Researcher: The target is a caspase domain protein from Lactobacillales, possibly one domain of a longer chain: MENINETLYYFDSKGWMKTGRHNIGDDTYFFATSGERQTINRRALVLGETSTRAVPIEDVNAMEKVFNNQDFSEVVRFPDKTKSEIIAKMEELFKSSNESDVNYLYLTCHGGEDGTIAIGSDGQTFSGWELASLLKQYKGKFVVMLDCCYSGTIIDVGKPDKKVASKSEERFDEQAFLAGFSTGDVASKNGEMLDSKFLVLCASWKGEKSYSLVGVGSLATRYWAMGTGWDPLQNRMISPMADTNTNGKITLEELYQYSYPLVLEDASQIHEEQHVSVYPKNSQFVLFQK

The starting design is a 93-residue minibinder: METKAEKLTRKFVKSIQKSFFIIPKDAEFEEEDYEELKKLRKQFKKVLNKLEKKKMTKEDRKKLVKEGLKYVEDKDVESYEKIVEIVKKYLGE

The two are predicted to dock like this:
């Protein structure tokens, strides 16, 4: 990295100026199209529709704490609001987002088998397509953490199929849905960050319910919080359980790998299955750090 | 006179729920019903904590919960008796 007139730039081994998001040493940097380093601001919006009580307010409390433990410029707790209030809050919070910024949206609510997200206190919903379309209006990356029944529908992740032919018609509709959430890039060969606008963690596969522990919180949210170093059951800080290489950073893939077997084990106690799902797979994007 | 093991078994059986207090998120509860579930979960944890202090094995814990769930669903006397035997083992009766 080169300091030119007190502005940081990044050049590759061939001397070409780099733009976009890059991991350099132990840190992540963003370089504008001019080549100048830009500050990476992070913001969080914590949503919940908790009127039914099986969707517990403890989810909102846990994720608010998780985000407040980070160096975010803003964390907004916004449970039990109407759809129009939520849209207005998203505009207020994300309108000033820059392409370097990373914005976090957590939702806990009811979900429909068709991928509807019942987050509005007025009974109004988002489709996965509608939510993705709204977020695409704003610059920067969006980390979406969705804890509801059937939540894997919004990223088209479910039980592995045994036949390609029967999947082709479903895949046609699902690819239209996936095009709303995907940039097409997975990972770069030379250590560049994945250039997906959306980084998504869902509590379940499509076709699956999600579950909560009475008085504690949703299964997936609990282990997502514990993965980052917050224990919502004991209401205390712990070692970040998802940091498997102990570098103080939690990637999307690490949080997925930590939560997946634990949620599955807890659901098995009631003879049910619940599989955490993730998009994109194998992402090394850092979600949380100390 | 009720023994300590019989008393603890009665508290355990009263507090256990069929789902380990894991419920589907598409369920709906009135406030008073949900508060009762929270109270029962706390009672369940208290009973288990007493047995954990006696170094109850993981295998016996699983069996205790399994038989407790069978009793709650079916009022199966054999399941109740199995619970009493496990509790007696750890209370030294």
């Amino acid at each position: 990295m080169e300091n030119i007139n007190e502005t940081l730039y990044y050049f590759d081994s061939k001397g070409w100026m780099k733009t976009g998001r890059h991991n350099i040493g132990d840190d992540t940097y963003f370089f504008a199209t001019s080549g100048e380093r830009q500050t990476i601001n992070r913001r969080a919006l914590v949503l919940g529709e908790t009127s039914t009580r099986a969707v517990p307010i403890e989810d909102v409390n846990a994720m608010e704490k998780v985000f407040n433990n980070q160096d975010f410029s803003e964390v907004v707790r916004f449970p039990d609001k109407t759809k129009s209030e939520i849209i207005a809050k998203m505009e207020e919070l994300f309108k000033s987002s820059n392409e370097s910024d990373v914005n976090y949206l957590y939702l806990t609510c009811h979900g429909g088998e068709d991928g509807t997200i019942a987050i509005g206190s007025d009974g109004q919903t988002f489709s996965g397509w509608e939510l993705a379309s709204l977020l695409k209006q704003y610059k920067g990356k969006f980390v979406v953490m969705l804890d509801c029944c059937y939540s894997g529908t919004i990223i088209d992740v479910g039980k592995p199929d045994k036949k390609v032919a029967s999947k082709s018609e479903e895949r046609f509709d699902e690819q239209a849905f996936l095009a709303g959430f995907s940039t097409g890039d997975v990972a770069s060969k030379n250590g560049e960050m994945l250039d997906s606008k959306f980084l998504v963690l869902c509590a379940s596969w499509k076709g699956e319910k999600s579950y909560s522990l009475v008085g504690v919180g949703s299964l997936a949210t609990r282990y997502w919080a514990m993965g980052t170093g917050w224990d919502p059951l004991q209401n205390r800080m712990i070692s970040p359980m998802a940091d498997t290489n102990t570098n103080g950073k939690i990637t999307l893939e690490e949080l997925y790998q930590y939560s997946y077997p634990l949620v599955l084990e807890d659901a098995s106690q009631i003879h049910e299955e619940q599989h955490v799902s993730v998009y994109p797979k194998n992402s090394q994007f850092v979600l949380f750090q100390k | 006179m009720e023994t300590k093991a019989e008393k603890l078994t009665r508290k355990f059986v009263k507090s256990i729920q069929k789902s380990f207090f894991i419920i589907p998120k598409d369920a709906e509860f009135e406030e008073e019903d949900y508060e009762e579930l929270k109270k029962l979960r706390k009672q369940f944890k208290k009973v288990l904590n007493k047995l954990e202090k006696k170094k109850m094995t993981k295998e016996d814990r699983k069996k205790l919960v399994k038989e407790g769930l069978k009793y709650v669903e079916d009022k199966d006397v054999e399941s109740y008796e199995k619970i009493v035997e496990i509790v007696k083992k750890y209370l030294g009766e």

Where does it sit?

Modeller: All structures and binding effects here are inferred by computation, not observed. The binder's loop around residues 21 to 29 runs past target Tyr211 and Ser212, with binder Lys25 reaching target Asp59 and Asp147. The binder's second helix lies against target Arg53, Val214 and Gly215. Each step modifies the incumbent, the best design so far, and is compared with it.

Researcher: Take Phe20Tyr + Glu30Asp + Lys62Arg. In the binder's loop, Phe20 grazes target Leu213 and Gln269, and Glu30 grazes target Arg53. Lys62, in the third helix, has no stable contact.

Modeller: The combination is predicted to improve binding and becomes the incumbent. Tyr20 rests against target Gln269, whose amide may suit a more polar ring. Asp30 and Arg62 make no lasting contact, and no single substitution can be credited.

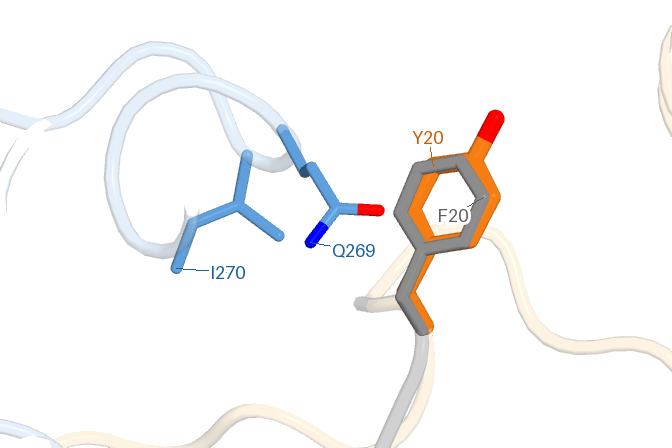
Phe20Tyr beside target Gln269 and Ile270, with the old side chain gray, the new one orange and target residues blue. Only one of the repeated predictions is pictured each time, with dashes for its possible hydrogen bonds; the description keeps to bonds found in a majority of the models.

Researcher: What about Phe29Tyr + Arg41Gln + Lys58Phe? Loop residue Phe29 and third-helix Lys58 now have no regular contact, while second-helix Arg41 brushes target Leu213, Val214, Val216 and Leu233.

Modeller: The calculation disfavors this set. Tyr29 meets target Ala54, Gln41 lies against target Leu213, Val214 and Val216, and Phe58 finds target Tyr223, Met226, Met241 and Leu262. However, hydrogen bonds to the backbone of target Val214 and Gly215 disappear, which may outweigh the added packing.

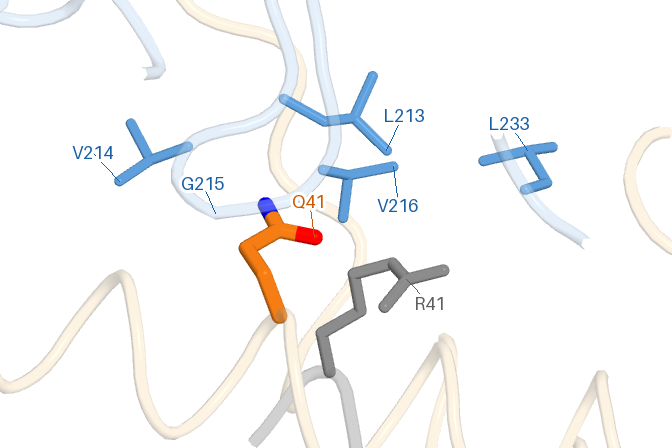
Arg41Gln with target Leu213, Val214, Gly215, Val216 and Leu233.

Researcher: And Phe21Leu + Phe29Tyr + Lys45Asn? Loop residue Phe21 shares a backbone hydrogen bond with target Val214; Phe29 and second-helix Lys45 hold nothing consistently.

Modeller: This is expected to reduce affinity sharply. Leu21 keeps the bond, Tyr29 touches target Arg53 and Val214, and Asn45 stays free. Binder Tyr34 and Lys38 lose contacts with target Gly215 and Val214 respectively, suggesting a shifted second helix, though that hardly explains so large a drop.

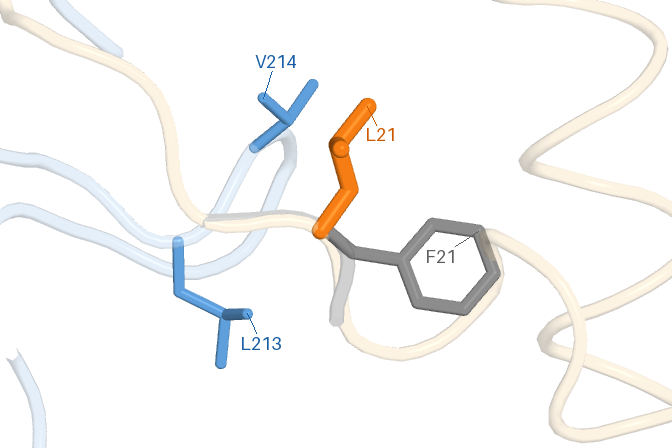
Phe21Leu near target Leu213 and Val214.

Researcher: Consider Ile23Arg + Ala27Glu + Phe29Tyr, all in the loop. Ile23 leans on target Ala54 and Val214 and pairs its backbone with target Ser212. Ala27 skims target Ala54, and Phe29 is unengaged.

Modeller: Together they are predicted to impair binding severely. Arg23 keeps only the backbone bond, Glu27 still skims target Ala54, and Tyr29 meets target Arg53. Lost nonpolar packing or the new acid could be responsible, but this step cannot separate them.

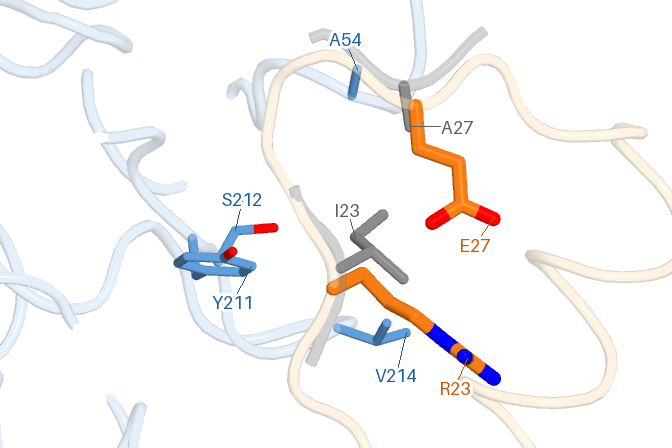
Ile23Arg and Ala27Glu with target Ala54, Tyr211, Ser212 and Val214.

Researcher: How does Ile23Leu + Gln43Glu + Lys75Arg fare? Ile23 has those same contacts; Gln43 in the second helix and Lys75 in a later loop have no firm partner.

Modeller: It is strongly disfavored by the calculation, which cannot place the binder reliably. Leucine branches differently from isoleucine and might disturb the loop, but there are no trustworthy contacts to support that.

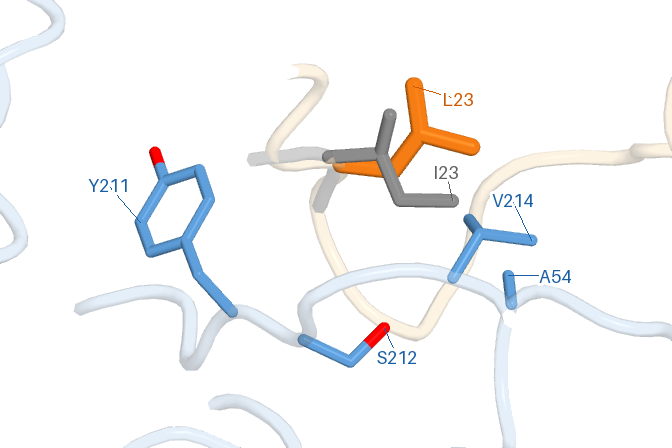
Ile23Leu near target Ala54, Tyr211, Ser212 and Val214.

Researcher: Now Pro24Thr + Ala27Ser + Glu31Arg. Pro24 lies against target Tyr211, Ala27 skims target Ala54, and second-helix Glu31 has no persistent contact.

Modeller: These are expected to reduce affinity greatly, and the binding position becomes uncertain. Proline both stiffens a loop and stacks well against aromatic rings, so its removal is a plausible cause. Arg31 might also repel target Arg53.

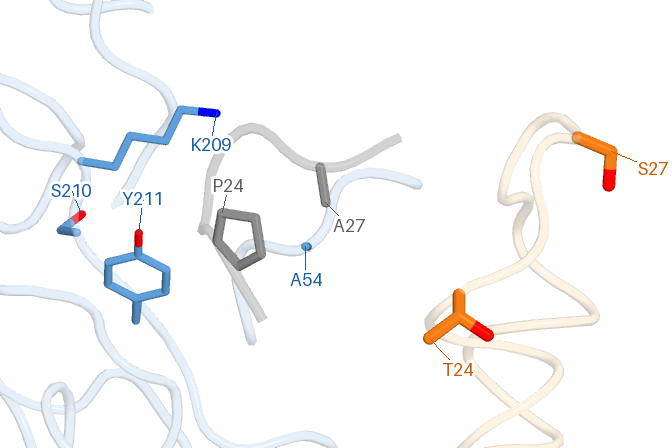
Pro24Thr and Ala27Ser, laid onto the earlier design's pose, with target Ala54, Lys209, Ser210 and Tyr211.

Researcher: What follows from Asp26Leu + Ala27Val + Arg41Tyr? Loop residue Asp26 touches target Cys149 and forms a salt bridge with target Lys209. Ala27 and Arg41 make only their glancing contacts.

Modeller: The trio is predicted to impair binding badly, leaving no dependable placement. Leucine cannot pair with a lysine's charge, although the bulkier valine and the new aromatic ring could also contribute.

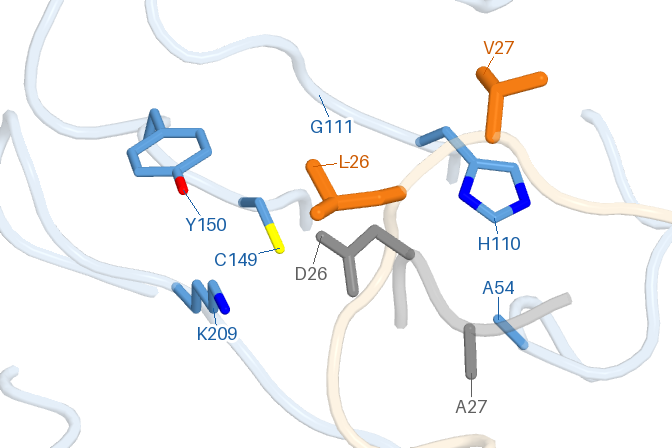
Asp26Leu and Ala27Val with target Ala54, His110, Cys149, Tyr150 and Lys209.

Researcher: Then Leu37Ala + Arg41Gln + Lys58Phe? Second-helix Leu37 rests on target Val214, Arg41 brushes the same region, and Lys58 is free.

Modeller: This is expected to enhance affinity, and all three carry forward. Ala37 still touches target Val214, Gln41 meets target Gly215 and Val216, and Phe58 settles against target Tyr223, Met226 and Met241, a greasy patch suited to an aromatic ring. The second step differs only in having Phe29Tyr instead of Leu37Ala, so the benefit of the shared pair depends on its neighbours. Perhaps alanine lets the helix sit closer.

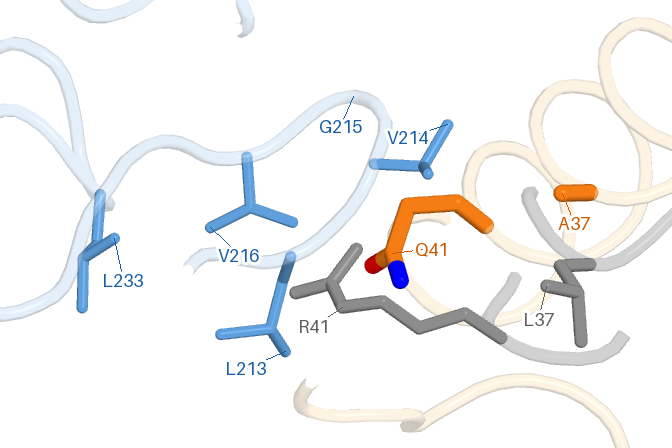
Arg41Gln and Leu37Ala with target Leu213, Val214, Gly215, Val216 and Leu233.

Researcher: From that incumbent, what of Tyr20Glu + Lys38Arg + Glu73Asn? Tyr20 now contacts target Leu213, second-helix Lys38 grazes target Val214, and third-helix Glu73 hydrogen-bonds to target His271.

Modeller: The calculation disfavors them. Arg38 gains a salt bridge with target Glu58, and Asn73 bonds to the backbone of target Gln269 instead, but Glu20 loses contact. A carboxylate is probably a poor replacement for a ring beside leucine.

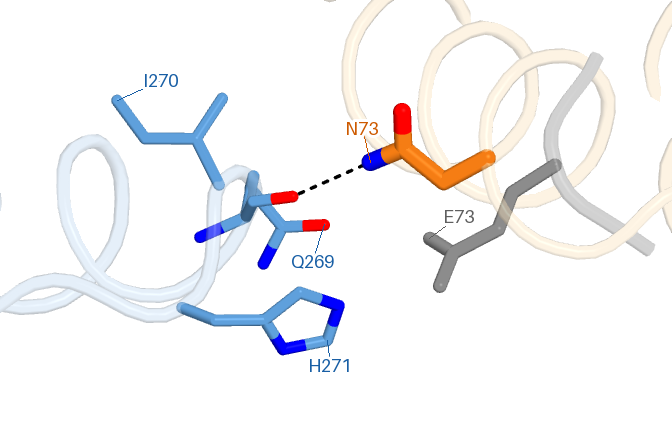
Glu73Asn beside target Gln269, Ile270 and His271.

Researcher: Take Tyr20Phe + Glu52Asp + Arg61Lys. Tyr20 touches target Leu213, second-helix Glu52 touches target Gln234, and third-helix Arg61 lies along target Leu233.

Modeller: Despite their similar chemistry, they are predicted to impair binding substantially. Phe20 contacts target Leu213 and Leu233, and Asp52 forms a salt bridge with target Arg236. Lys61 bonds to target Gln234 but leaves Leu233 and approaches the like charge of Arg236. Binder Lys45 also loses its bond to target Gly215. Repulsion and altered packing may both matter.

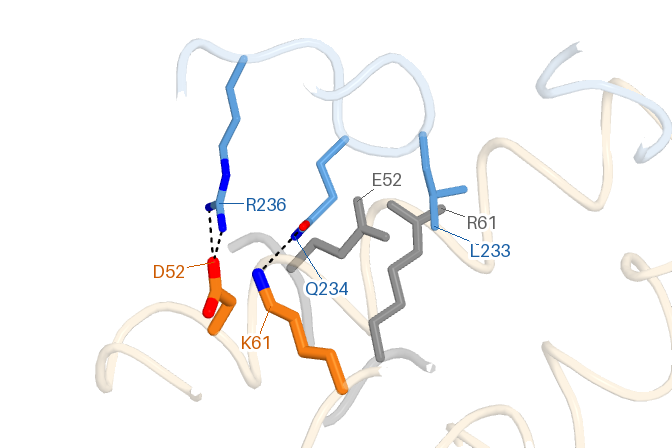
Arg61Lys and Glu52Asp with target Leu233, Gln234 and Arg236.

Researcher: And Glu31Asp + Tyr34Glu + Leu69Ile? Glu31 grazes target Arg53, Tyr34 spans target Arg53 and Val214, and third-helix Leu69 meets target Gln269.

Modeller: Affinity is expected to fall steeply. Asp31 loses contact, while Ile69 keeps it. Glu34 forms a salt bridge with target Arg53 but abandons Val214, suggesting that a charge pair cannot replace a ring covering both.

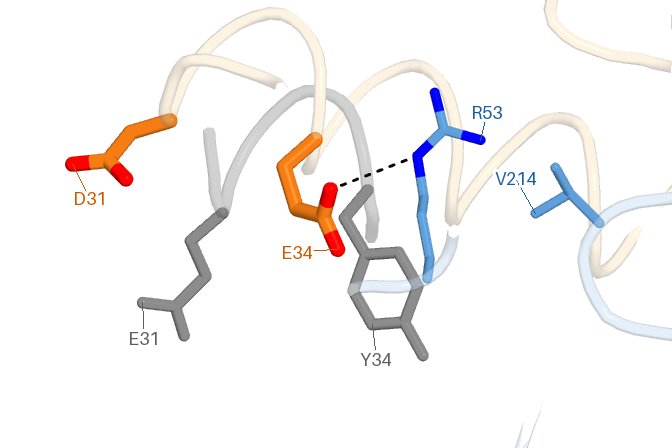
Tyr34Glu and Glu31Asp near target Arg53 and Val214.

Researcher: How about Asp26Tyr + Met56His + Val65Thr? Asp26 holds target Cys149 and Lys209, loop residue Met56 brushes target Gln234 and Arg236, and third-helix Val65 brushes target Gln269.

Modeller: The calculation heavily disfavors this variant and finds no convincing placement. Tyrosine, like leucine, removes the charge facing target Lys209. That points toward keeping aspartate, though neither substitution comes alone.

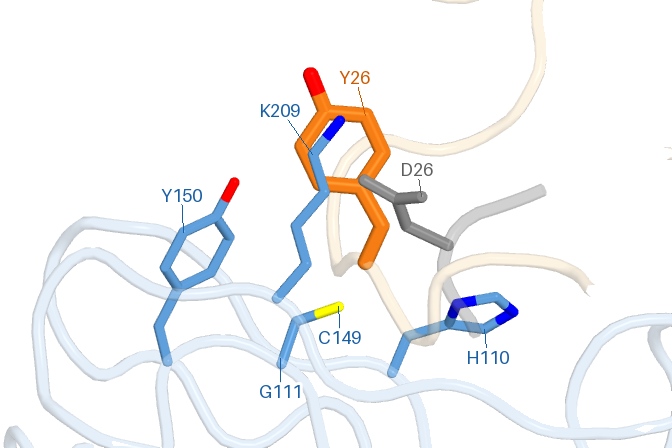
Asp26Tyr with target His110, Gly111, Cys149, Tyr150 and Lys209.

Researcher: Consider Phe58Met + Arg62Asp + Leu69Val in the third helix. Phe58 covers target Tyr223, Met226 and Met241. Arg62 now hydrogen-bonds to target Tyr223, touches Leu262 and forms salt bridges with Glu265 and Asp266. Leu69 meets target Gln269.

Modeller: This is expected to reduce affinity markedly. Val69 keeps its contact, but Met58 and Asp62 both disengage. Aspartate would be repelled by those target acids, and flexible methionine may cover the nonpolar patch less well than a ring.

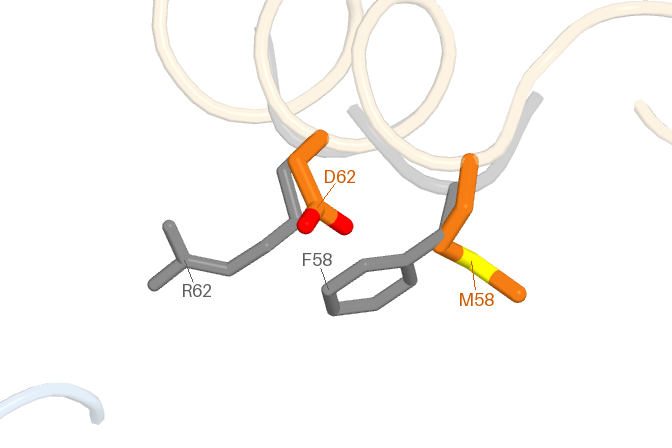
Phe58Met and Arg62Asp, with the old binder laid onto the new pose and no target residue near enough to draw.

Researcher: What about Lys25Asn + Lys45Leu + Lys89Arg? Lys25 sits among target Val55, Tyr211 and Ser212, pairs with Asp59 and Asp147, and hydrogen-bonds to Thr108, His110, Ser210 and Ser218. Lys45 bonds to the backbone of target Gly215; fourth-helix Lys89 is free.

Modeller: The set is predicted to impair binding. Asn25 bonds to target Ser210 and Ser212 but loses the salt bridges, Leu45 contacts target Leu233, and Arg89 stays free. Short, neutral asparagine probably cannot satisfy this acidic pocket.

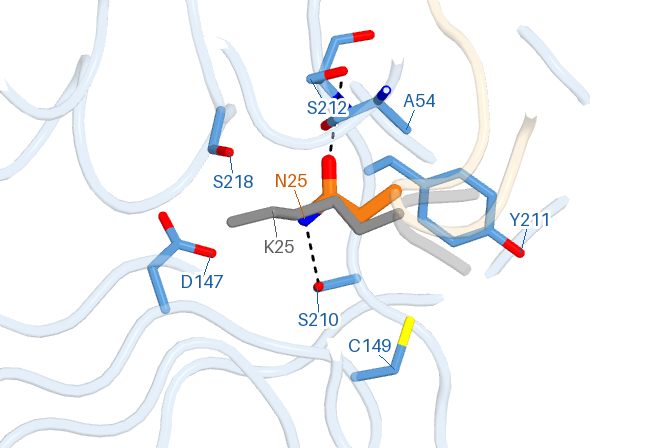
Lys25Asn with target Asp147, Ser210, Tyr211, Ser212 and Ser218.

Researcher: And Phe29Ser + Ala37Gly + Arg61Lys? Phe29 now lies against target Arg53 and Val214, its backbone bonding to Arg53. Ala37 touches target Val214, and Arg61 touches target Leu233.

Modeller: They are strongly disfavored by the calculation, with the binder's position unresolved. Serine and glycine likely remove packing around target Val214, and glycine can weaken a helix. Lys61 may again contribute.

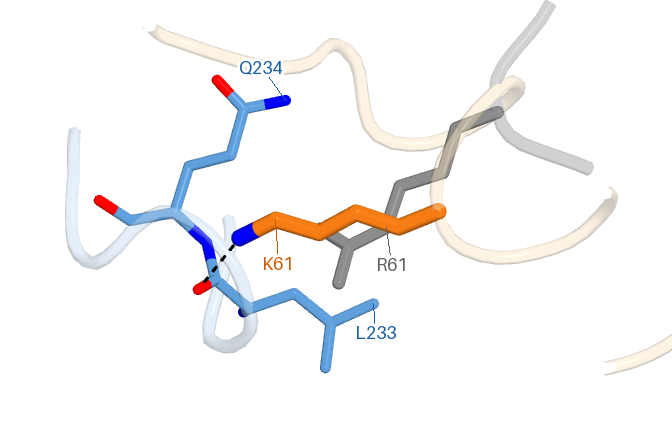
Arg61Lys beside target Leu233 and Gln234.

Researcher: Take Ile23Arg + Phe29Tyr + Glu52Thr. Ile23 touches target Ala54 and pairs with the Ser212 backbone, Phe29 has the contacts just described, and Glu52 touches target Gln234.

Modeller: This is predicted to improve binding and becomes the incumbent. Arg23 keeps only the backbone bond, Tyr29 adds target Ala54 to the ring's contacts, and binder Thr52 hydrogen-bonds to target Gln234. Binder Tyr20 also bonds to target Arg222. Tyr29 may cover what isoleucine vacates. The fourth step includes the same arginine and tyrosine, so their effect appears to depend on the accompanying substitutions.

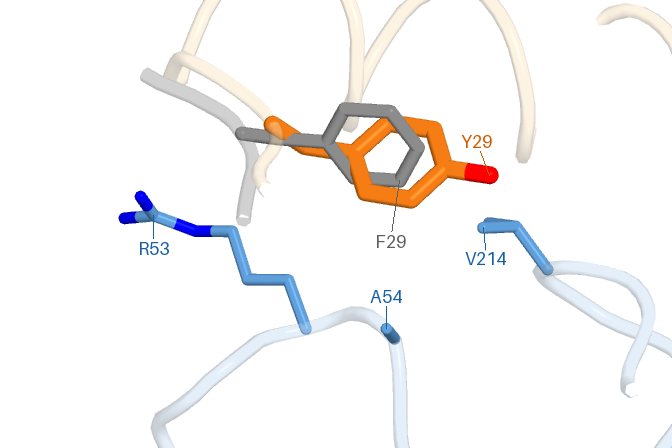
Phe29Tyr with target Arg53, Ala54 and Val214.

Researcher: Which design is best overall?

Modeller: That last one, with a confidently modelled interface and far better predicted binding than the start. It carries Phe20Tyr + Ile23Arg + Phe29Tyr + Glu30Asp + Leu37Ala + Arg41Gln + Glu52Thr + Lys58Phe + Lys62Arg: METKAEKLTRKFVKSIQKSYFIRPKDAEYDEEDYEEAKKLQKQFKKVLNKLTKKKMTFEDRRKLVKEGLKYVEDKDVESYEKIVEIVKKYLGE

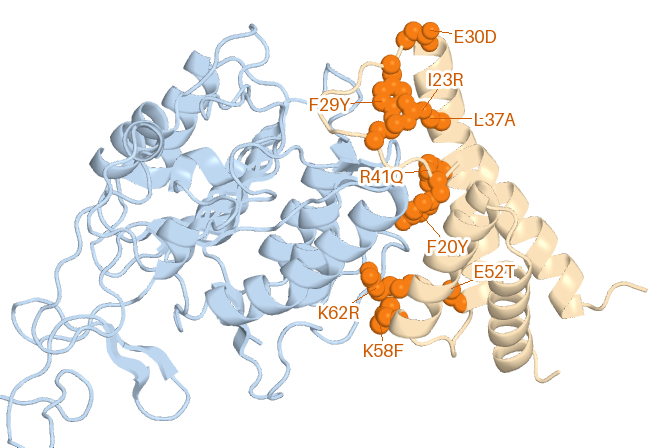
The final complex, with the target pale blue, the binder pale orange and side chains differing from the start as orange spheres.

Researcher: What does this target want from a binder?

Modeller: The predictions favor a loop that pairs its backbone with target Ser212 at position 23, sets proline against target Tyr211 at 24, reaches target Asp59 and Asp147 with lysine at 25, and offers aspartate to target Lys209 at 26. They favor aromatic rings at binder 20 beside target Leu213, at 29 and 34 across target Arg53 and Val214, and at 58 near target Met226 and Met241. Small alanine fits at binder 37, threonine at 52 bonds to target Gln234, and arginine suits both 61, along target Leu233, and 62, facing target Glu265 and Asp266.

Since substitutions come in groups, individual preferences remain inferences. The calculations argue against removing those charges, trading rings for acids or small side chains, and assuming that similar residues are interchangeable.